A helical minibinder against a rhodanese-like protein

The starting design is an 86-residue minibinder that lays two helices against a rhodanese-like domain-containing protein from an Alphaproteobacteria bacterium.

Target sequence: MTHISTLNTAESLPYAGDVRADDAWQFMKHHVCALIDVRTPKEWSSVGVVDTSDAQSTNILLSLLFDNGVSNPDFATQLAHHVPDKDMPLFFLCKIGGRSARAAALATEMGYHHAYNIAHGFEGIEDSAGLRGTINGWKAEGLPWNMVR

Starting binder: NLEEEEEELKEKLAILQAQFEVVQKRILKLERRLKEEGGKMSEEEIERIEEKIEALKEILEKLQDKIDEVFIKLYQVVYRIKRRRR

The first helix leans on the target loop N68 to V70. The second runs past the target's basic K42, K95, R132 and R99, crosses its I96 to G98, and reaches its A10 to Y15 loop. Swaps always refer to the binder, and each step is made on the current lead and compared with it. All structures and outcomes here are model predictions, with no experimental test behind them.

The first step combines E11A and F71V, and the design ranks better. Binder position 11 has no lasting contact before or after. V71 rests against target R102 as the phenylalanine did, and binder L28 gains contact with target N68. A compact side chain seems sufficient at 71, though either swap could explain the gain. This becomes the current lead.

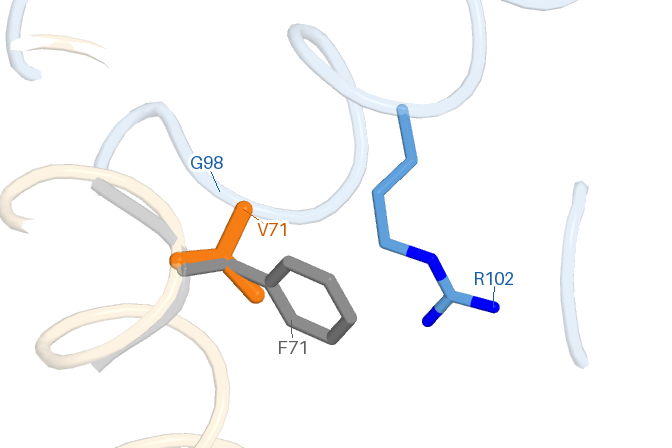
F71V beside target G98 and R102, with the old side chain gray, the new one orange and target residues blue. Each close-up shows one of several predicted models, with close polar atoms joined by dashes; the text goes by what most predictions agree on, which may be fewer bonds.

With L28R, E69K and Y75F, predicted affinity decreases sharply. R28 gives up the leucine's contacts with target N68 and V70, and F75 loses target P14, Y15 and A101, although K69 settles against target I96. The binder's K57 also loses its salt bridge to target D67. Added positive charge may be unwelcome near this basic surface, but the damage cannot be assigned to one swap. The lead stands.

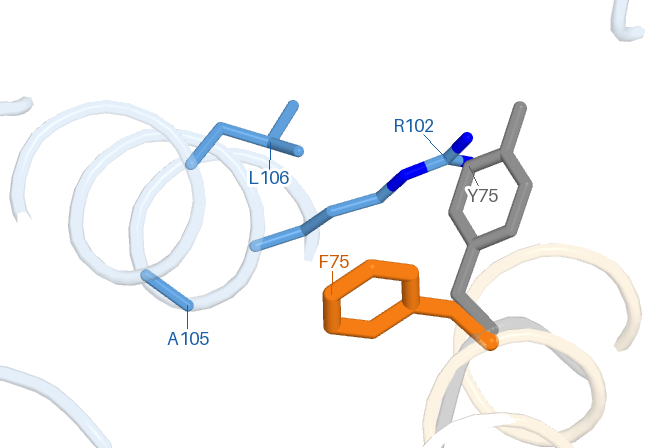
Y75F near target R102, A105 and L106, with the old binder laid onto the new pose.

E31N with Y79W underperforms in silico and is dropped. The shorter N31 no longer hydrogen-bonds to target N68. Tyrosine at 79 touched target A10, S12 and L13, whereas tryptophan keeps only L13, so the bigger ring buys no extra contact.

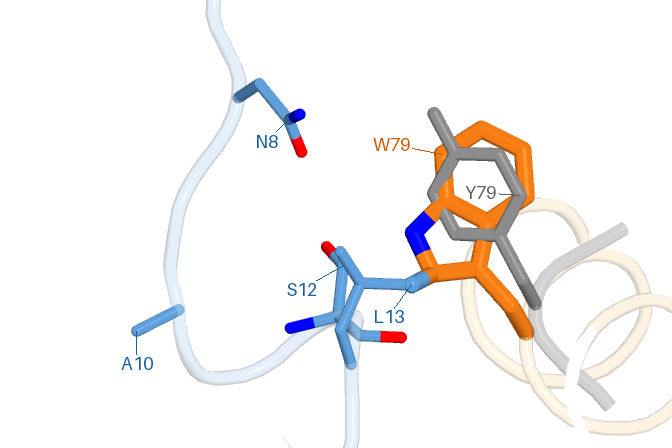
Y79W with target N8, A10, S12 and L13.

After K57L, E61D and I72L, the design is predicted to bind more weakly. L57 retains target N68 but cannot form the lysine's salt bridge to target D67. D61 still pairs with target K95, yet lies near the like charge of target E43. L72 keeps target G97 and G98 while losing I96, which suggests that isoleucine's branching fits this spot more closely. None is kept.

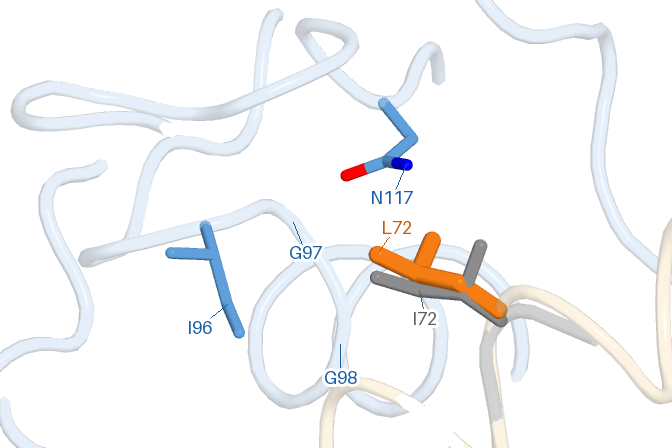
I72L with target I96, G97, G98 and N117.

The next step brings Q17E, Y79N and K82N, and the modelled interface improves. Position 17 has no persistent partner either way. N79 keeps only target L13 from the tyrosine's contacts, and N82 stays against target S12. Small amides may suit a loop with exposed polar groups, but these contacts do not explain the gain. All three swaps enter the lead.

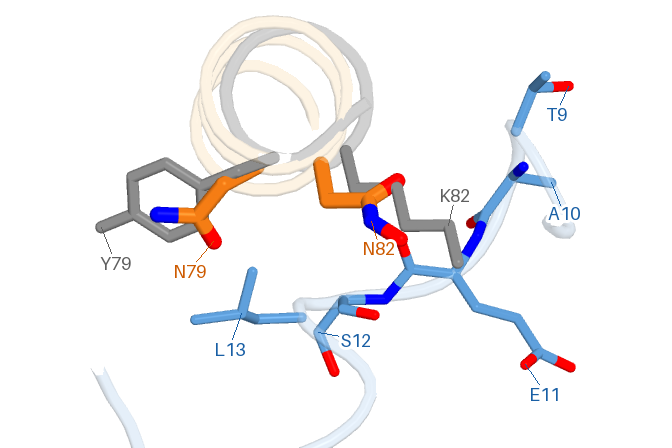
Y79N and K82N along target residues T9 to L13.

E17V, E69K and Y75W together rank much worse, and the model cannot place the binder reliably. In the lead, E17 has no regular partner, E69 grazes target I96, and Y75 nestles among target L13, P14, Y15 and A101. Tryptophan may be too large there, although E69K, now present in two heavy losses, is also suspect. The lead is unchanged.

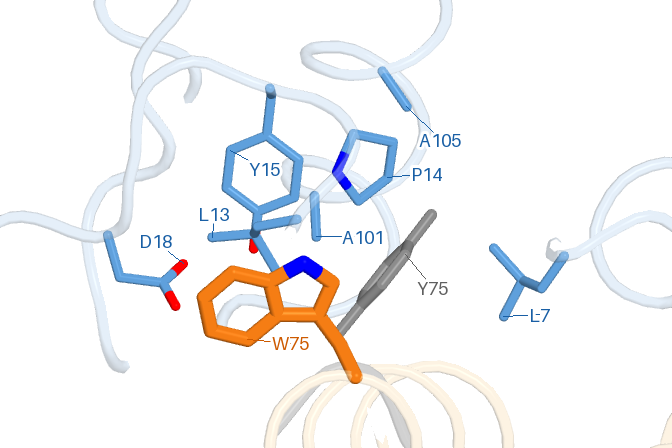
Y75W among target L13, P14, Y15 and A101, with the variant laid onto the earlier design's pose.

The combination E54A, L60F and E61A is predicted to bind far more weakly and is discarded. The alanines remove salt bridges from binder E54 to target K42 and from binder E61 to target K95. F60 adds target G69 to the leucine's contact with N68. The lost charge pairing is a plausible cause, though the bulkier ring may contribute.

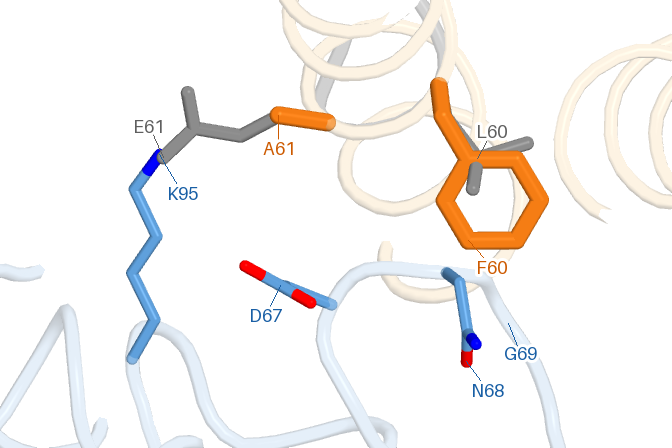
L60F and E61A with target D67, N68, G69 and K95.

K57M with V78I leaves predicted affinity about the same, so the lead stays. M57 keeps target N68 and lets go of D67, while position 78 remains away from the target. The lysine's salt bridge thus appears dispensable.

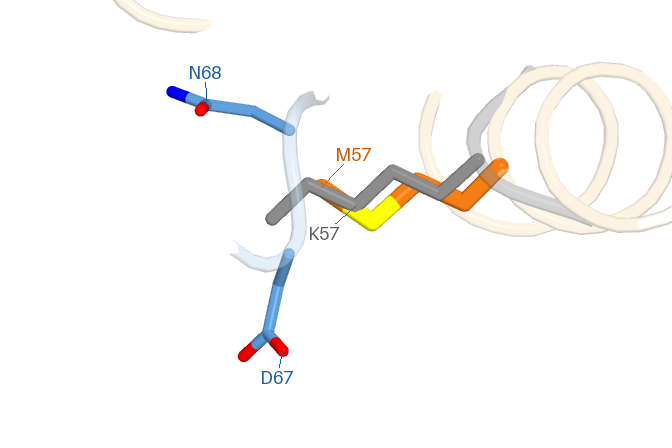
K57M beside target D67 and N68.

With L60Y, D68W and R86I, the modelled interface deteriorates severely, leaving no trustworthy placement. In the lead, L60 touches target N68 and R86 only brushes target S12. Binder D68 lies against target I96 and G98 and engages R99 through both a salt bridge and a backbone hydrogen bond. Tryptophan cannot replace that carboxylate, making it the likeliest culprit. The swaps are set aside.

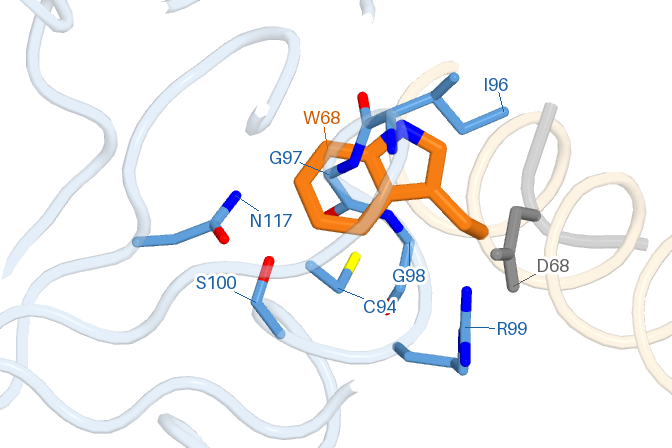
D68W near target I96, G98 and R99, with the variant laid onto the earlier design's pose.

Pairing L13F with Q24E ranks worse, and the lead holds. Binder position 13 makes no lasting contact with either side chain. E24 still touches target G69 but loses the hydrogen bond to its backbone. The carboxylate may be uncomfortable beside a loop that carries target D67.

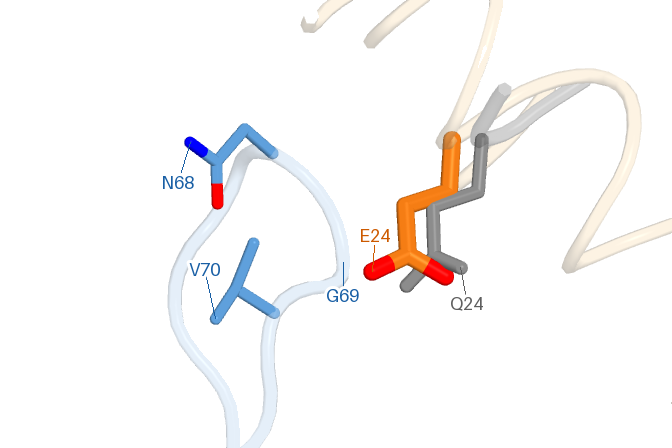
Q24E against target N68, G69 and V70.

Predicted affinity falls steeply with D65A and Y75G, and the binder's position becomes uncertain. Alanine removes the charge that bridged target K95 and R132. Glycine removes the ring that met target L13, P14, Y15 and A101, and tends to weaken a helix. Either loss could be enough, and neither swap is retained.

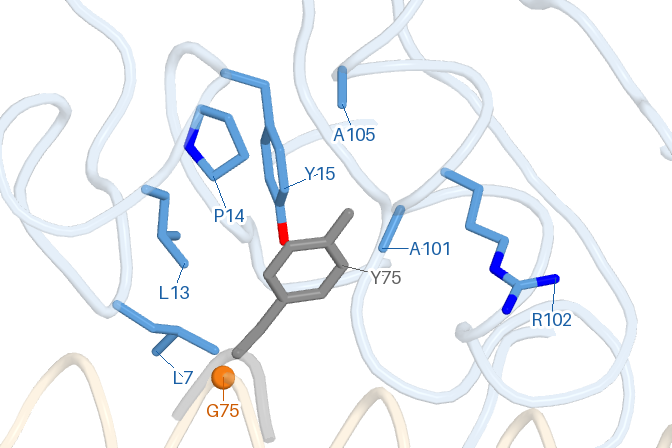
Y75G with target L13, P14, Y15, A101 and their neighbors.

Q24V, K57I and Q64L together outperform the lead in silico. V24 keeps target G69 without the hydrogen bond, so that bond seems optional. I57 gives up the salt bridge and only skims target K42 and D67. L64 keeps the glutamine's contact with target R99 and adds target L65, a plausible hydrophobic gain. Meanwhile, binder E61 switches from target K95 to K42, and binder V71 gains target G98. The swaps share the credit and form the new lead.

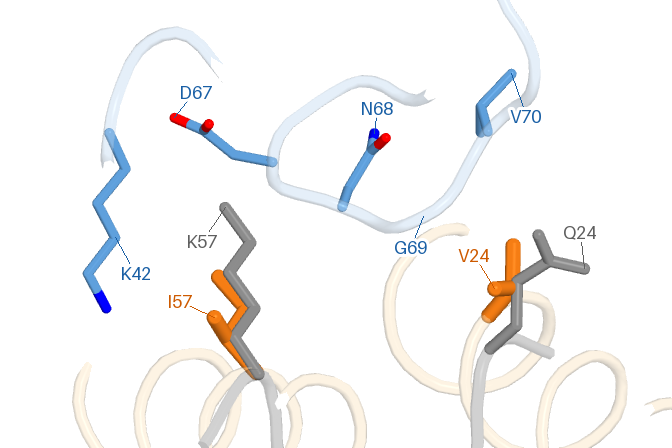
Q24V and K57I with target K42 and D67 to V70.

R48E, Y75F and N79Y produce no clear change in ranking. Position 48 stays out of contact. F75 holds target P14, Y15 and A101 and adds L13, so the hydroxyl looks unnecessary, and Y75F alone is unlikely to explain the earlier loss. Y79 trades the asparagine's hydrogen bonds to target S12 for contact across target N8, S12 and L13, while binder R86 pairs with target E11. The lead remains in place.

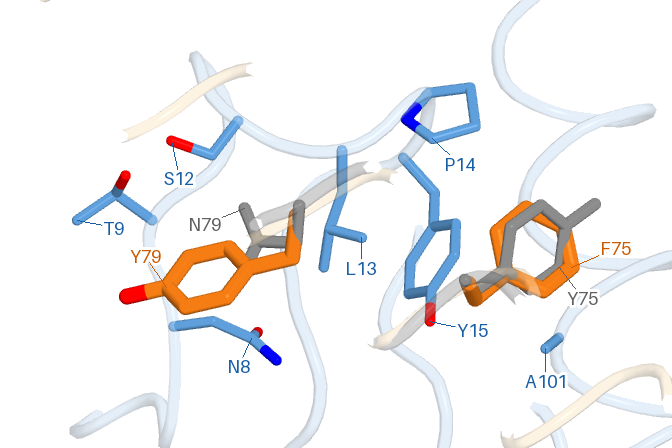
Y75F and N79Y with target N8, S12, L13, P14, Y15 and A101.

The design with I57N, Y75R and N79Y ranks far worse and has no dependable binding geometry. I57 was marginal to the interface, and N79Y has just been tolerated. Suspicion therefore falls on R75, which replaces the ring against target P14, Y15 and A101 with a flexible, charged chain. The variant is dropped.

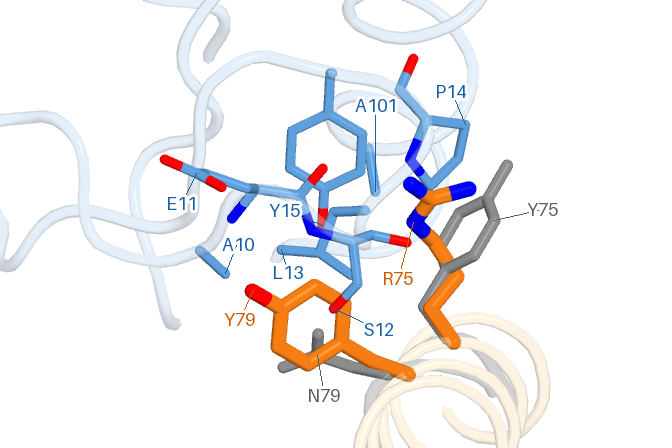
Y75R and N79Y by target A10 to Y15 and A101, with the variant laid onto the earlier design's pose.

L13R, F20L and D68S greatly underperform in silico, with no convincing complex, and are not kept. Binder L13 lay just within reach of target R102, so arginine could bring like charges together. Leucine removes the flat ring from target G69, and serine cannot form a salt bridge with target R99. Each may contribute.

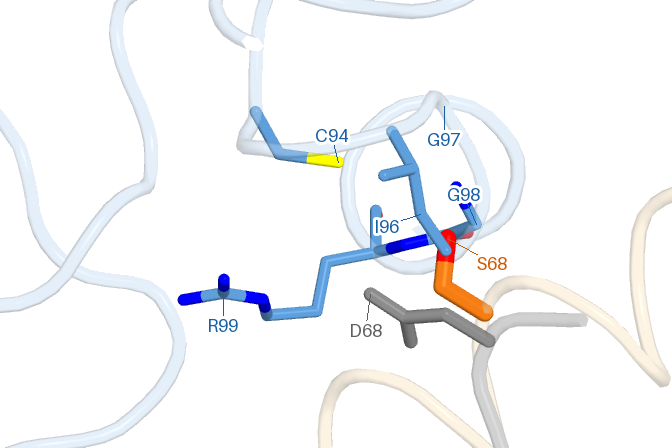
D68S near target C94 and I96 to R99, with the variant laid onto the earlier design's pose.

With F20I, V71A and R86I, predicted binding is much weaker, and the model again cannot settle on a placement. The ring over target G69 is gone, alanine offers less surface to target G98 and R102 than valine, and the arginine that grazed target E11 and S12 is lost. The causes cannot be separated, and the lead stays.

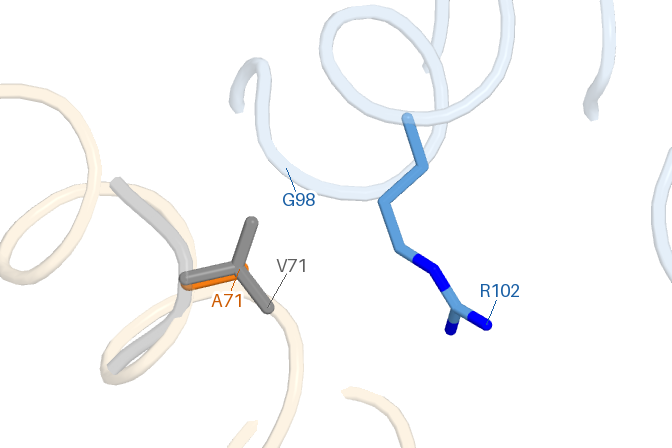
V71A beside target G98 and R102.

The best design overall carries E11A, Q17E, Q24V, K57I, Q64L, F71V, Y79N and K82N. It ranks far better than the start and has a confidently modelled interface, in which binder E17 also pairs with target R102.

Final binder: NLEEEEEELKAKLAILEAQFEVVVKRILKLERRLKEEGGKMSEEEIERIEEKIEALIEILEKLLDKIDEVVIKLYQVVNRINRRRR

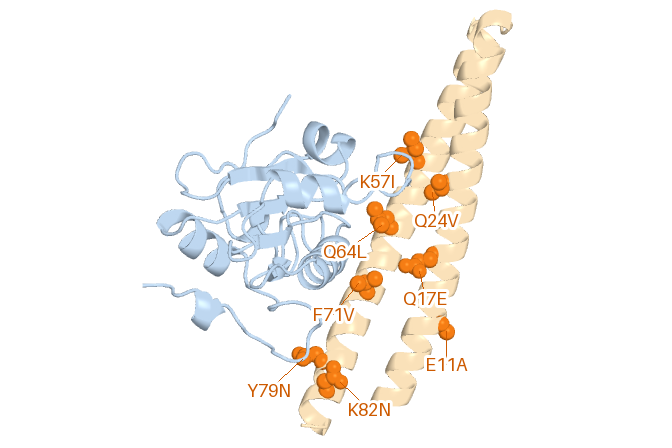
The final complex, with the target pale blue, the binder pale orange and side chains that differ from the start as orange spheres.

For this target, the predictions favor acidic side chains facing its basic patch: binder D68 at R99, D65 at K95 and R132, and E61 at K42 or K95. They favor tyrosine, or perhaps phenylalanine, at binder position 75 against target P14, Y15 and A101. Compact hydrophobic residues suit binder positions 64, 71 and 72, over target L65, R99, R102 and I96 to G98.

Along the target's N68 to V70 loop, the favored set is binder F20, V24, L28, E31 and L60, while position 57 needs no charge. Asparagines at binder 79 and 82 can hydrogen-bond to target S12, though tyrosine also serves at 79. The changes to avoid are removing the central acids, putting lysine at 69, losing the ring at 20, and placing glycine, arginine or tryptophan at 75. Each was tried only alongside other swaps, so these cautions remain inferences.